A helical minibinder against a C39 peptidase domain protein

The starting design is a small three-helix binder that lays its first and third helices against a mostly helical face of its target, a cysteine peptidase family C39 domain-containing protein from Thalassolituus. All structures and binding outcomes here come from computation, not measurement.

Target sequence: MKWIYSLLLVVSMTVMTASADNAELESSGCAHMLATLLNERVGQTLTEADAFWLLLLNGDVQKIAESNGFSLMDIRLAAKAVGVEARAYRSDDLLLDLAERTRVQNDGPYLLLQDRTDGADRFMLYDGEEEGYVWLRDPFAGKVRVPASEFNGLFVPYVVIIEEQSPGFSGL

Starting binder: MKDESKEMLKVILKLMVDYADDFDPEIAKEVRDLYDKVEDSDDVDDEDVIKDLKDILKKVKKYMAKK

Backbone model:
């Protein structure tokens, strides 16, 4: 009994603190994952703060507020501002398409979006597939893995890829 | 006025305060002053906050271009 009440009190206070100080915008990990992606893919030296400013400066701050977060368009505009072409591709089978892209192009990591019904969307990086697992980077937990059989159901059917050329990857 | 959008503006401003401490102290002060203005008053017009925020972002853009 006491453990349950203490846990509920802690969760309630944490949610209040997060809403006041480190809001749902940060909880998506967008700035962190964008900085990581640009640093690794094209040799930028961005901090998370630098990526946050790129997103705000090149997006529409009123729309960001109205949407409760950053979007894939905001990521594309931020990347463009530092001379990098980022494109969102629709895929009906992310597991198959990203494994093939990794094998053929080897131009990862790739940015994914998890649509959460119980909170802010979560941005993550796809790092590859090995021995039945997909390796990911979570903006808060770091390196994680999921069973390949579960991967497609965890993410919206879109991936953001840093490109210098238009390869044969199917997309919208 | 939409209460959810105003709350997100406060969130954006709070994050800007947190990140602005990493660079120009004068810009950081402007962000903090705008955040305090929004937190201390329920009567602040959202369009005025957006305008002031965009003016600060214009200064941030100039700062970032010098780096």
């Amino acid at each position: 009994m006491k453990w349950i009440y203490s846990l509920l009190l802690v969760v309630s206070m944490t949610v209040m603190t997060a809403s006041a100080d480190n809001a749902e915008l940060e909880s998506s990990g967008c700035a962190h994952m964008l900085a990581t992606l640009l640093n690794e893919r094209v040799g930028q030296t961005l901090t998370e703060a630098d990526a946050f400013w790129l997103l705000l400066l090149n997006g529409d701050v009123q729309k960001i507020a109205e949407s409760n977060g950053f979007s894939l368009m905001d990521i594309r505009l931020a990347a463009k501002a530092v001379g990098v072409e980022a494109r969102a591709y629709r895929s009906d089978d992310l597991l198959l398409d990203l494994a093939e892209r990794t094998r053929v192009q080897n131009d990862g990591p790739y940015l994914l979006l998890q649509d959460r019904t119980d909170g802010a969307d979560r941005f993550m990086l796809y790092d590859g597939e090995e021995e039945g697992y997909v390796w990911l980077r979570d903006p808060f937990a770091g390196k994680v893995r999921v069973p390949a059989s579960e991967f497609n159901g965890l993410f919206v059917p879109y991936v953001v890829i840093i490109e210098e050329q238009s390869p044969g990857f199917s997309g919208l | 006025m939409k209460d959810e959008s105003k709350e997100m503006l406060k969130v954006i401003l709070k994050l800007m305060v947190d990140y602005a401490d990493d660079f120009d102290p004068e810009i950081a002060k402007e962000v903090r002053d705008l955040y305090d203005k929004v937190e201390d008053s329920d009567d602040v017009d959202d369009e005025d906050v957006i305008k002031d925020l965009k003016d600060i972002l214009k200064k941030v853009k100039k700062y970032m271009a010098k780096k």

Along the binder's first helix, Met8, Leu9 and Ile12 meet target Ala65, while Leu15, Met16, Tyr19 and Phe23 gather around target Phe52 and Trp53. The third helix lies against target Trp53, Leu56, Leu57, Val61 and Gln62. Every mutation is in the binder. Each trial is compared with the baseline, the best design so far, and its mutations are dropped unless it becomes the new baseline.

Trial 1 puts phenylalanine in place of Lys6, which has no lasting target contact, and valine in place of Ile50, which rests against target Gln62. Is the variant affinity-enhancing, affinity-reducing or neutral?

Prediction: Neutral. Phe6 finds no partner, and the shorter Val50 only grazes target Val61 and Gln62. Position 50's contact seems to contribute little.

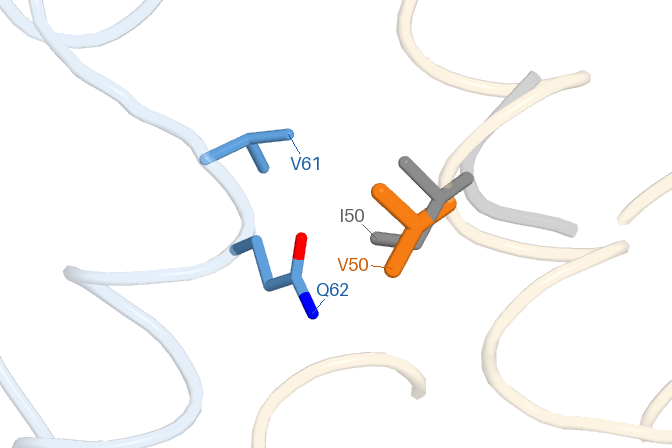
Valine in place of Ile50 beside target Val61 and Gln62, with the old side chain gray, the new one orange and target residues blue. Dashes in these pictures mark polar contacts in a single prediction; the text counts only contacts that most of the models share.

Trial 2 puts proline in place of Leu15 and Phe23, and asparagine in place of Met16. Between them, the old residues cover target Leu25, Glu26, Phe52, Trp53 and Leu56. What outcome would you anticipate?

Prediction: A large decline. None of the replacements holds a contact, and the binder shifts. Proline disrupts helical hydrogen bonding and asparagine is small and polar, so both the helix and its hydrophobic face probably suffer.

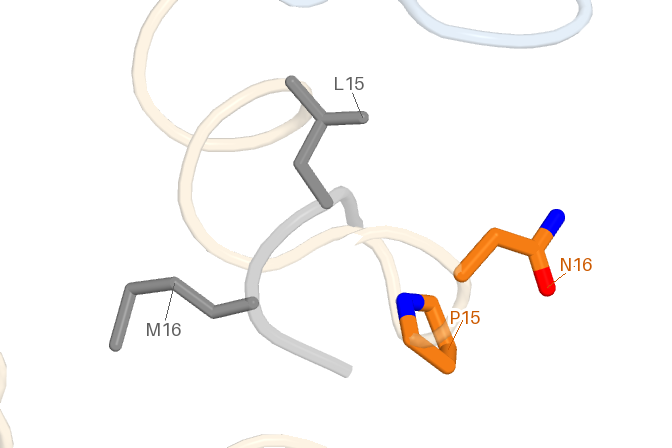
Asparagine in place of Met16 and proline in place of Leu15, with the old binder overlaid on the new pose.

Trial 3 puts leucine in place of Lys54, which touches target Val61, and arginine in place of Leu57 and Met64. Binder Leu57 nestles against target Leu56, Leu57 and Val61; Met64 skims target Trp53 and Leu57. Does this weaken the interaction?

Prediction: Yes, greatly. Leu54 still meets target Val61, and Arg57 hydrogen-bonds to the backbone of target Leu56 and Gly59, but binder Met16 and Tyr19 lose target Phe52. The new bonds may not repay the cost of putting charge in a hydrophobic patch.

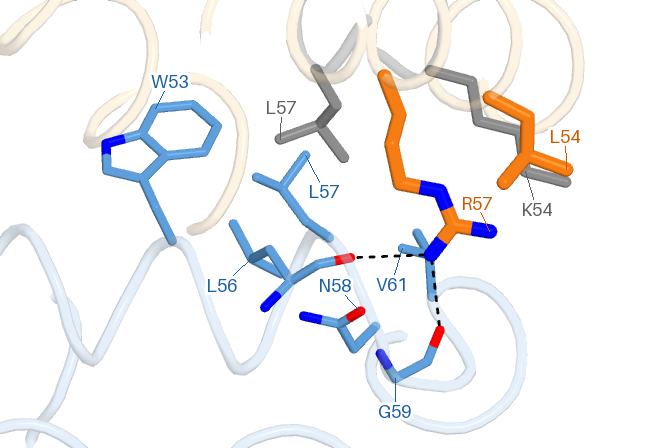
Arginine in place of Leu57 and leucine in place of Lys54, near target Trp53, Leu56, Leu57 and Val61.

Trial 4 puts alanine in place of Glu4, glutamine in place of Ser5 and lysine in place of Asp18. The old residues only brush the target: Glu4 at Asn68, Ser5 at Ala65 and Glu66, Asp18 at Asn22. Does this help or hurt?

Prediction: It helps greatly, and the variant becomes the baseline. Ala4 makes no contact, Gln5 reaches target Glu66, and Lys18 forms a salt bridge with target Glu48. Shedding negative charge and adding a lysine plausibly suits this acidic surface, though no single mutation can be credited.

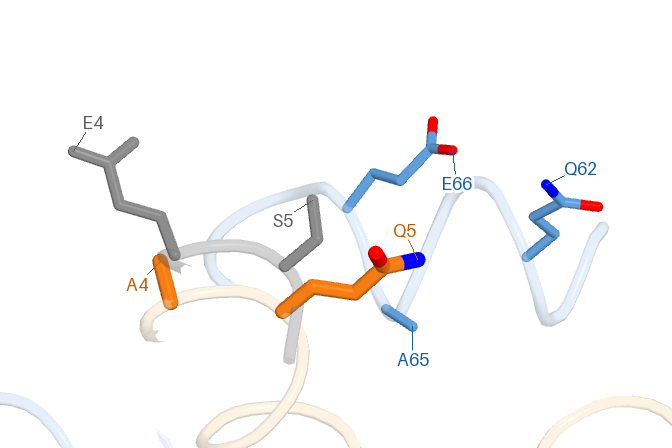
Glutamine in place of Ser5 and alanine in place of Glu4, near target Gln62, Ala65 and Glu66.

Trial 5 puts alanine in place of Ile12, histidine in place of Tyr19 and glutamate in place of Lys61. Ile12 touches target Leu56, Ile64 and Ala65, and Lys61 target Leu57. Tyr19 lies against target Ala49, Phe52 and Trp53 and hydrogen-bonds to Glu48. How would you classify the effect on affinity?

Prediction: Strongly affinity-reducing. Glu61 keeps its neighbor, but Ala12 merely grazes target Asn68, and His19 lacks the hydrogen bond. Salt bridges from binder Lys14 to target Glu24 and binder Lys18 to target Glu48 vanish too. Lost hydrophobic bulk and lost polar pairing probably both count.

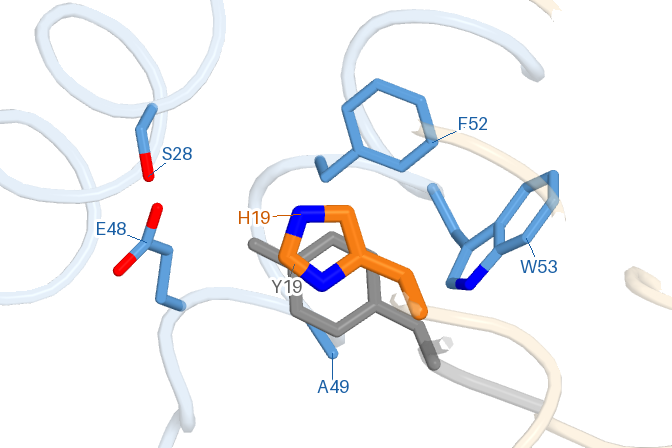
Histidine in place of Tyr19 among target Glu48, Ala49, Phe52 and Trp53.

Trial 6 puts valine in place of Gln5, which touches target Glu66, and phenylalanine in place of Leu57, now set among target Trp53, Leu56, Leu57 and Val61. What would you expect for binding?

Prediction: A steep decline. Val5 loses contact, Phe57 no longer meets target Trp53, and the binder shifts. Phenylalanine is hydrophobic too, so shape may matter at position 57, although the loss of Gln5 could contribute.

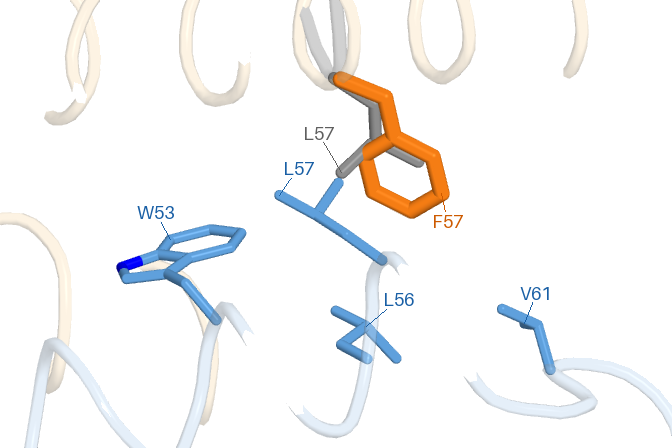
Phenylalanine in place of Leu57 near target Trp53, Leu56, Leu57 and Val61, with the old binder overlaid on the new pose.

Trial 7 puts alanine in place of Leu15 and Leu57, and valine in place of Lys67. Leu15 touches target Glu24, Ser27 and Phe52, binder Leu57 sits in the patch beside target Trp53, and Lys67 pairs with target Asp50. Is the interaction weakened?

Prediction: Yes, severely. The variant cannot be placed reliably on the target, so its contacts are unknown. Trimming leucines on both binding helices probably removes too much hydrophobic surface.

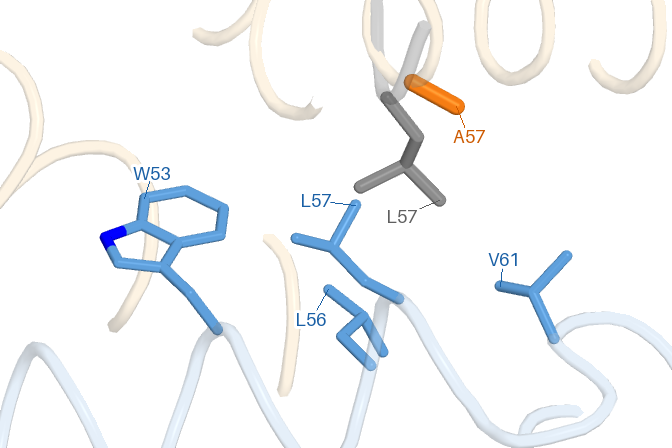
Alanine in place of Leu57, overlaid on the baseline pose beside target Trp53, Leu56, Leu57 and Val61.

Trial 8 puts isoleucine in place of Leu53 and histidine in place of Leu57. Both leucines touch target Val61, and the latter also meets target Trp53, Leu56 and Leu57. Does the pair help or hurt?

Prediction: It hurts badly. Ile53 retains its contact, but His57 loses target Trp53 and Val61. A flat, polar ring seems a poor substitute for leucine in this hollow.

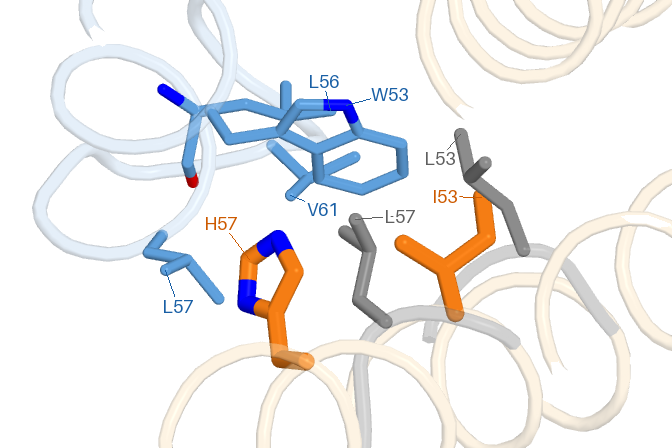
Histidine in place of Leu57 and isoleucine in place of Leu53, near target Trp53, Leu56, Leu57 and Val61.

Trial 9 puts leucine in place of Tyr19, the hydrogen-bond partner of target Glu48, and isoleucine in place of Met64, which leans on target Trp53. Is this affinity-enhancing, affinity-reducing or neutral?

Prediction: Strongly affinity-reducing. Leu19 still touches target Ala49, Phe52 and Trp53 but loses Glu48, while Ile64 only skims target Leu57. Both replacements probably lack the necessary reach, and leucine has no hydroxyl to offer.

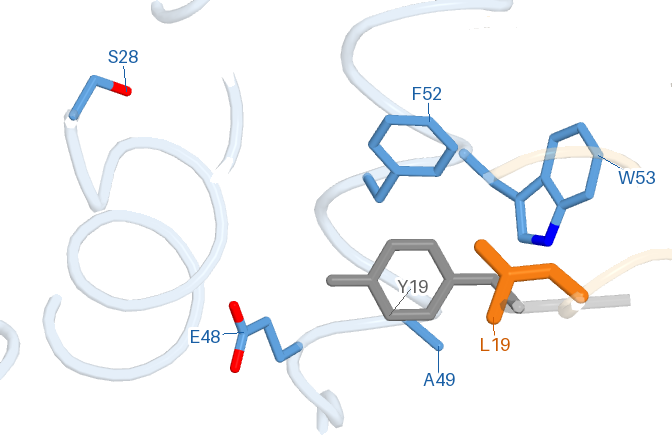
Leucine in place of Tyr19 among target Glu48, Ala49, Phe52 and Trp53.

Trial 10 puts leucine in place of Ile12, tryptophan in place of Lys61 and asparagine in place of Lys67. Ile12 meets target Leu56, Ile64 and Ala65, Lys61 touches target Leu57, and Lys67 pairs with target Asp50. What outcome would you anticipate?

Prediction: A decline. Leu12 trades target Ile64 for Leu25, Trp61 hardly reaches target Leu57, and Asn67 loses the salt bridge. Altered packing and less positive charge could each be responsible.

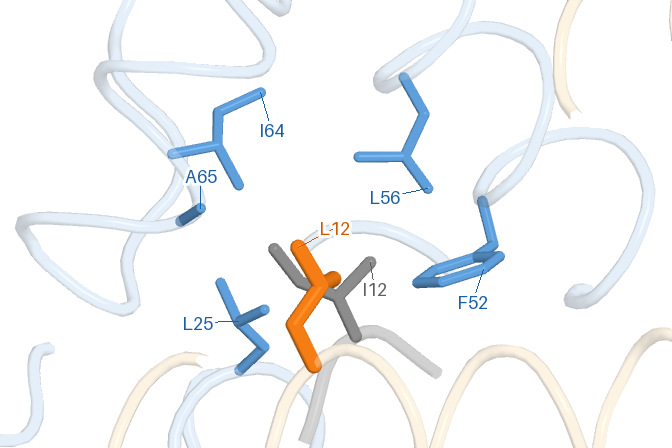
Leucine in place of Ile12 near target Leu25, Leu56, Ile64 and Ala65.

Trial 11 puts leucine in place of Phe23, which touches target Trp53, and arginine in place of Lys61, which touches target Leu57. Does this weaken the interaction?

Prediction: No, it tightens, and the variant becomes the baseline. Leu23 keeps target Trp53, and Arg61 adds a hydrogen bond to the backbone of target Leu57. Arginine's longer reach may explain the gain, but the two mutations are not tested separately here.

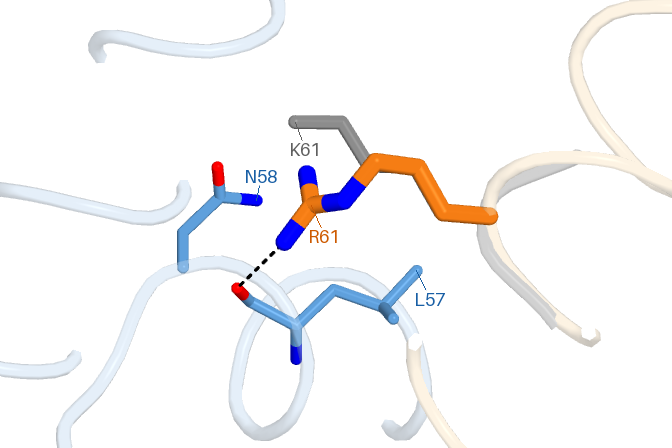
Arginine in place of Lys61 beside target Leu57 and Asn58.

Trial 12 puts methionine in place of Leu9, which meets target Ala65, and threonine in place of Val60, which meets target Trp53 and Leu57. Does this help or hurt?

Prediction: It hurts considerably. Both replacements keep the same partners, so their contacts do not explain the loss. Threonine resembles valine in shape, but its hydroxyl may be costly against hydrophobic neighbors.

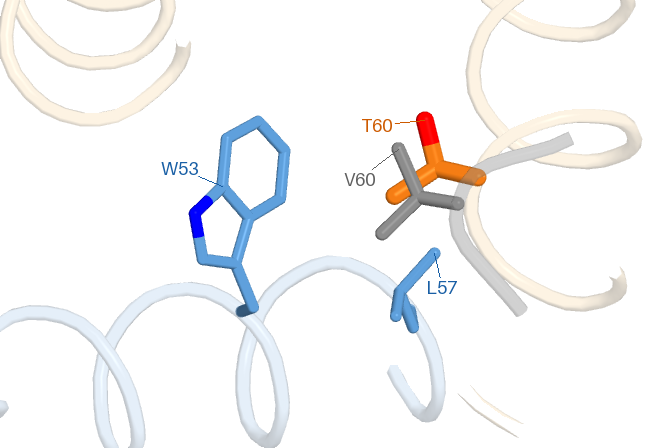
Threonine in place of Val60 beside target Trp53 and Leu57.

Trial 13 puts asparagine in place of Leu57, which contacts target Trp53, Leu56 and Leu57, and leucine in place of Met64, which also contacts Trp53. How would you classify this variant's affinity?

Prediction: Much reduced. Asn57 keeps only target Leu57, and Leu64 just brushes target Trp53 and Leu57. Larger, smaller and polar replacements at binder position 57 have all accompanied large predicted losses, suggesting a need for leucine's shape and hydrophobicity together, although none comes alone.

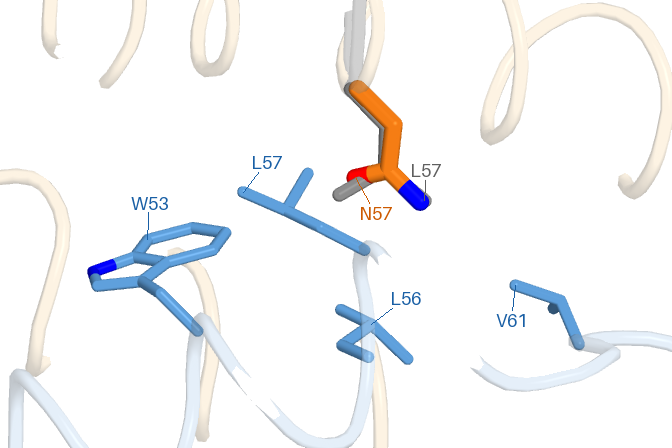
Asparagine in place of Leu57 near target Trp53, Leu56, Leu57 and Val61.

Trial 14 puts alanine in place of Asp24, glycine in place of Asp42 and aspartate in place of Lys62. None of the old residues holds a target contact. What would you expect?

Prediction: A decline. The replacements make no contacts either, leaving no direct explanation. Positions 24 and 42 lie in loops, so an effect on the binder's own fold is possible.

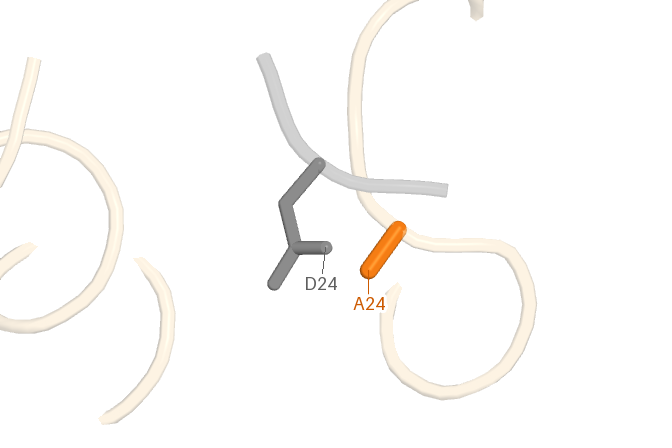
Alanine in place of Asp24, with no target residue close enough to show.

Trial 15 puts lysine in place of Arg61, which hydrogen-bonds to the backbone of target Leu57, and glutamine in place of Lys67, which has no lasting contact in this baseline. Is the interaction weakened?

Prediction: Yes, it weakens. Lys61 loses the hydrogen bond and only grazes target Leu57, while Gln67 makes no contact. This supports a role for Arg61 in the earlier gain, though the second mutation clouds the comparison.

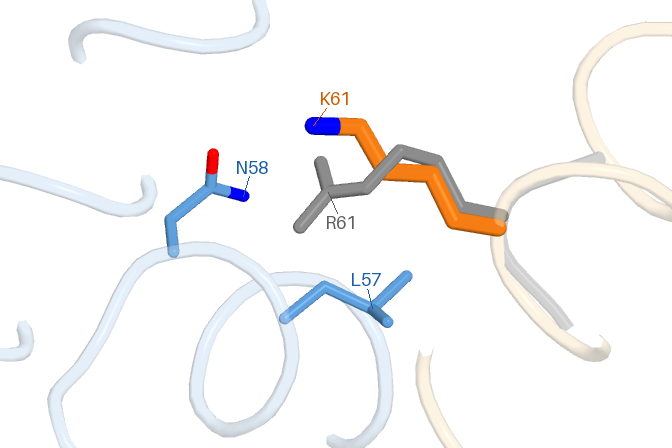
Lysine in place of Arg61 beside target Leu57 and Asn58.

Trial 16 puts serine in place of Asp52, which has no steady partner on the target, and leucine in place of Met64, which rests on target Trp53. Does this help or hurt?

Prediction: It hurts greatly. Ser52 makes no contact and Leu64 still meets target Trp53, yet binder Met8 loses target Ile64 and binder Val11 loses target Ala20 and Glu24. The cause is unclear; flexible methionine may let the binder seat better than branched side chains do.

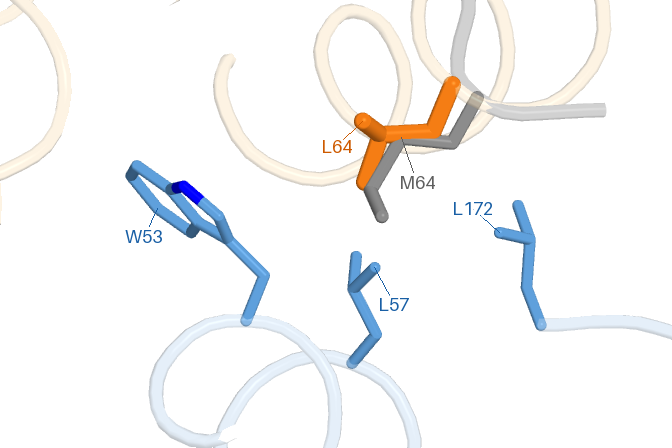
Leucine in place of Met64 near target Trp53, Leu57 and Leu172.

Trial 17 puts isoleucine in place of Asp3 and Tyr19, and threonine in place of Lys14. Asp3 has no contact, Lys14 forms a salt bridge with target Glu24, and Tyr19 hydrogen-bonds to target Glu48. Is the variant affinity-enhancing, affinity-reducing or neutral?

Prediction: Strongly affinity-reducing. Ile3 touches nothing, Thr14 only skims target Asp21, Ile19 loses target Glu48, and the binder shifts. Histidine, leucine and isoleucine at position 19 all forfeit the hydrogen bond, which suggests that tyrosine's hydroxyl matters.

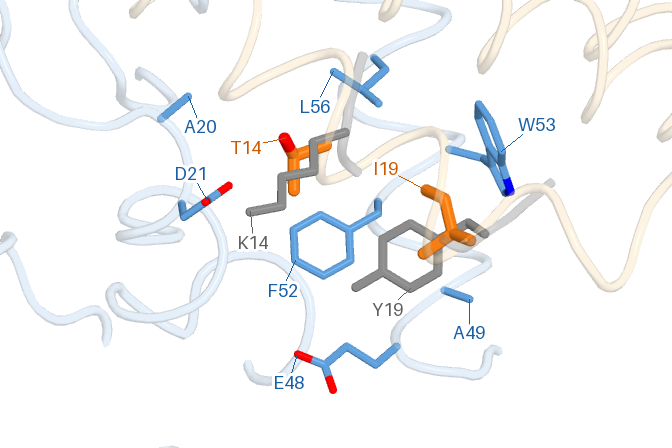
Isoleucine in place of Tyr19 and threonine in place of Lys14, near target Asp21, Glu48, Phe52 and Trp53.

Trial 18 puts valine in place of Gln5, tyrosine in place of Leu15 and phenylalanine in place of Met16. Gln5 now touches target Ala65, Leu15 target Glu24 and Phe52, and Met16 target Phe52, Trp53 and Leu56. What outcome would you anticipate?

Prediction: A large decline. Val5 loses contact, Tyr15 trades target Glu24 for Glu26, and Phe16 keeps the old partners. The binder shifts, perhaps because adjacent rings crowd target Phe52.

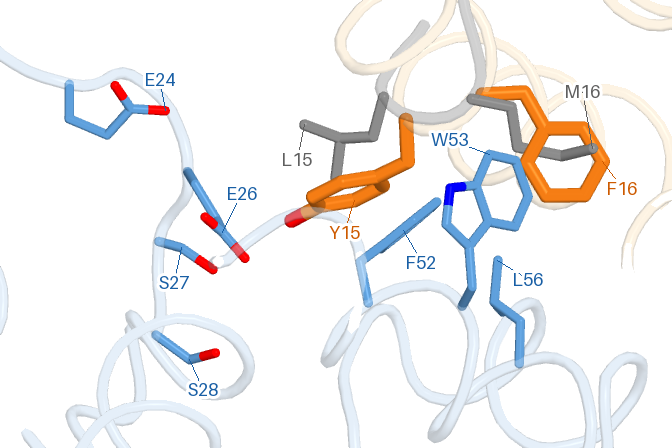
Tyrosine in place of Leu15 and phenylalanine in place of Met16, near target Glu24, Glu26, Phe52 and Trp53.

Trial 19 puts aspartate in place of Glu7, serine in place of Glu26 and asparagine in place of Asp36. Glu7 brushes target Ala20; the others sit on the second helix without target contacts. Does this weaken the interaction?

Prediction: No, it is essentially unaffected, and the baseline stays. None of the replacements holds a contact, and these positions seem to tolerate modest polar changes.

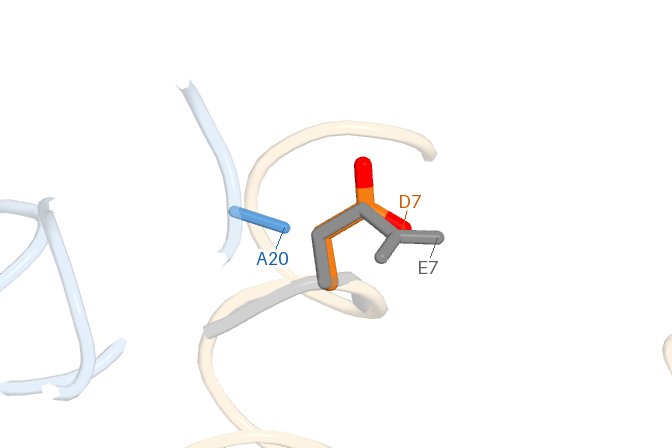
Aspartate in place of Glu7 near target Ala20.

The best design is the trial 11 variant, carrying Ala4, Gln5, Lys18, Leu23 and Arg61. It is predicted to bind far better than the start, with a confidently modelled interface.

Final binder: MKDAQKEMLKVILKLMVKYADDLDPEIAKEVRDLYDKVEDSDDVDDEDVIKDLKDILKKVRKYMAKK

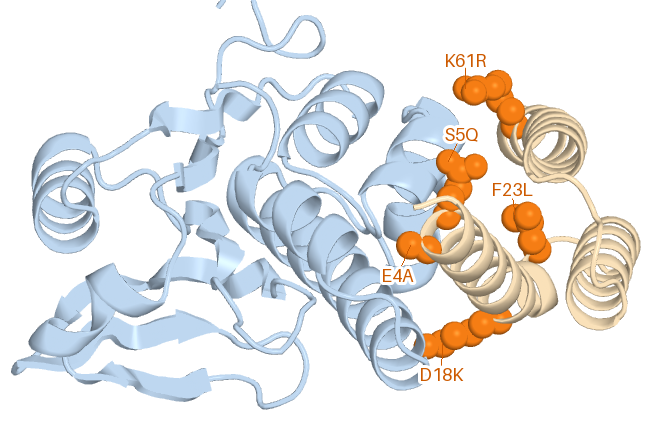
The final complex, with the target pale blue, the binder pale orange and side chains that differ from the start as orange spheres.

What does this target want? The predictions favor a closely fitted hydrophobic face over target Phe52, Trp53, Leu56 and Leu57, supplied by binder Leu15, Met16, Leu23, Leu57, Val60 and Met64, with binder Met8, Leu9 and Ile12 covering target Ala65. Around it, they favor long polar side chains: binder Lys14 for target Glu24, binder Tyr19 and Lys18 for target Glu48, binder Arg61 for the backbone of target Leu57, and binder Gln5 beside target Ala65.

They disfavor proline in the first helix, charged or polar groups in the hydrophobic patch, alanine at binder positions 12, 15 and 57, rings at 15, 16 and 57, and replacing binder Tyr19 or Met64. Because mutations arrive in groups, these preferences rest on recurring patterns and remain inferences for any single residue.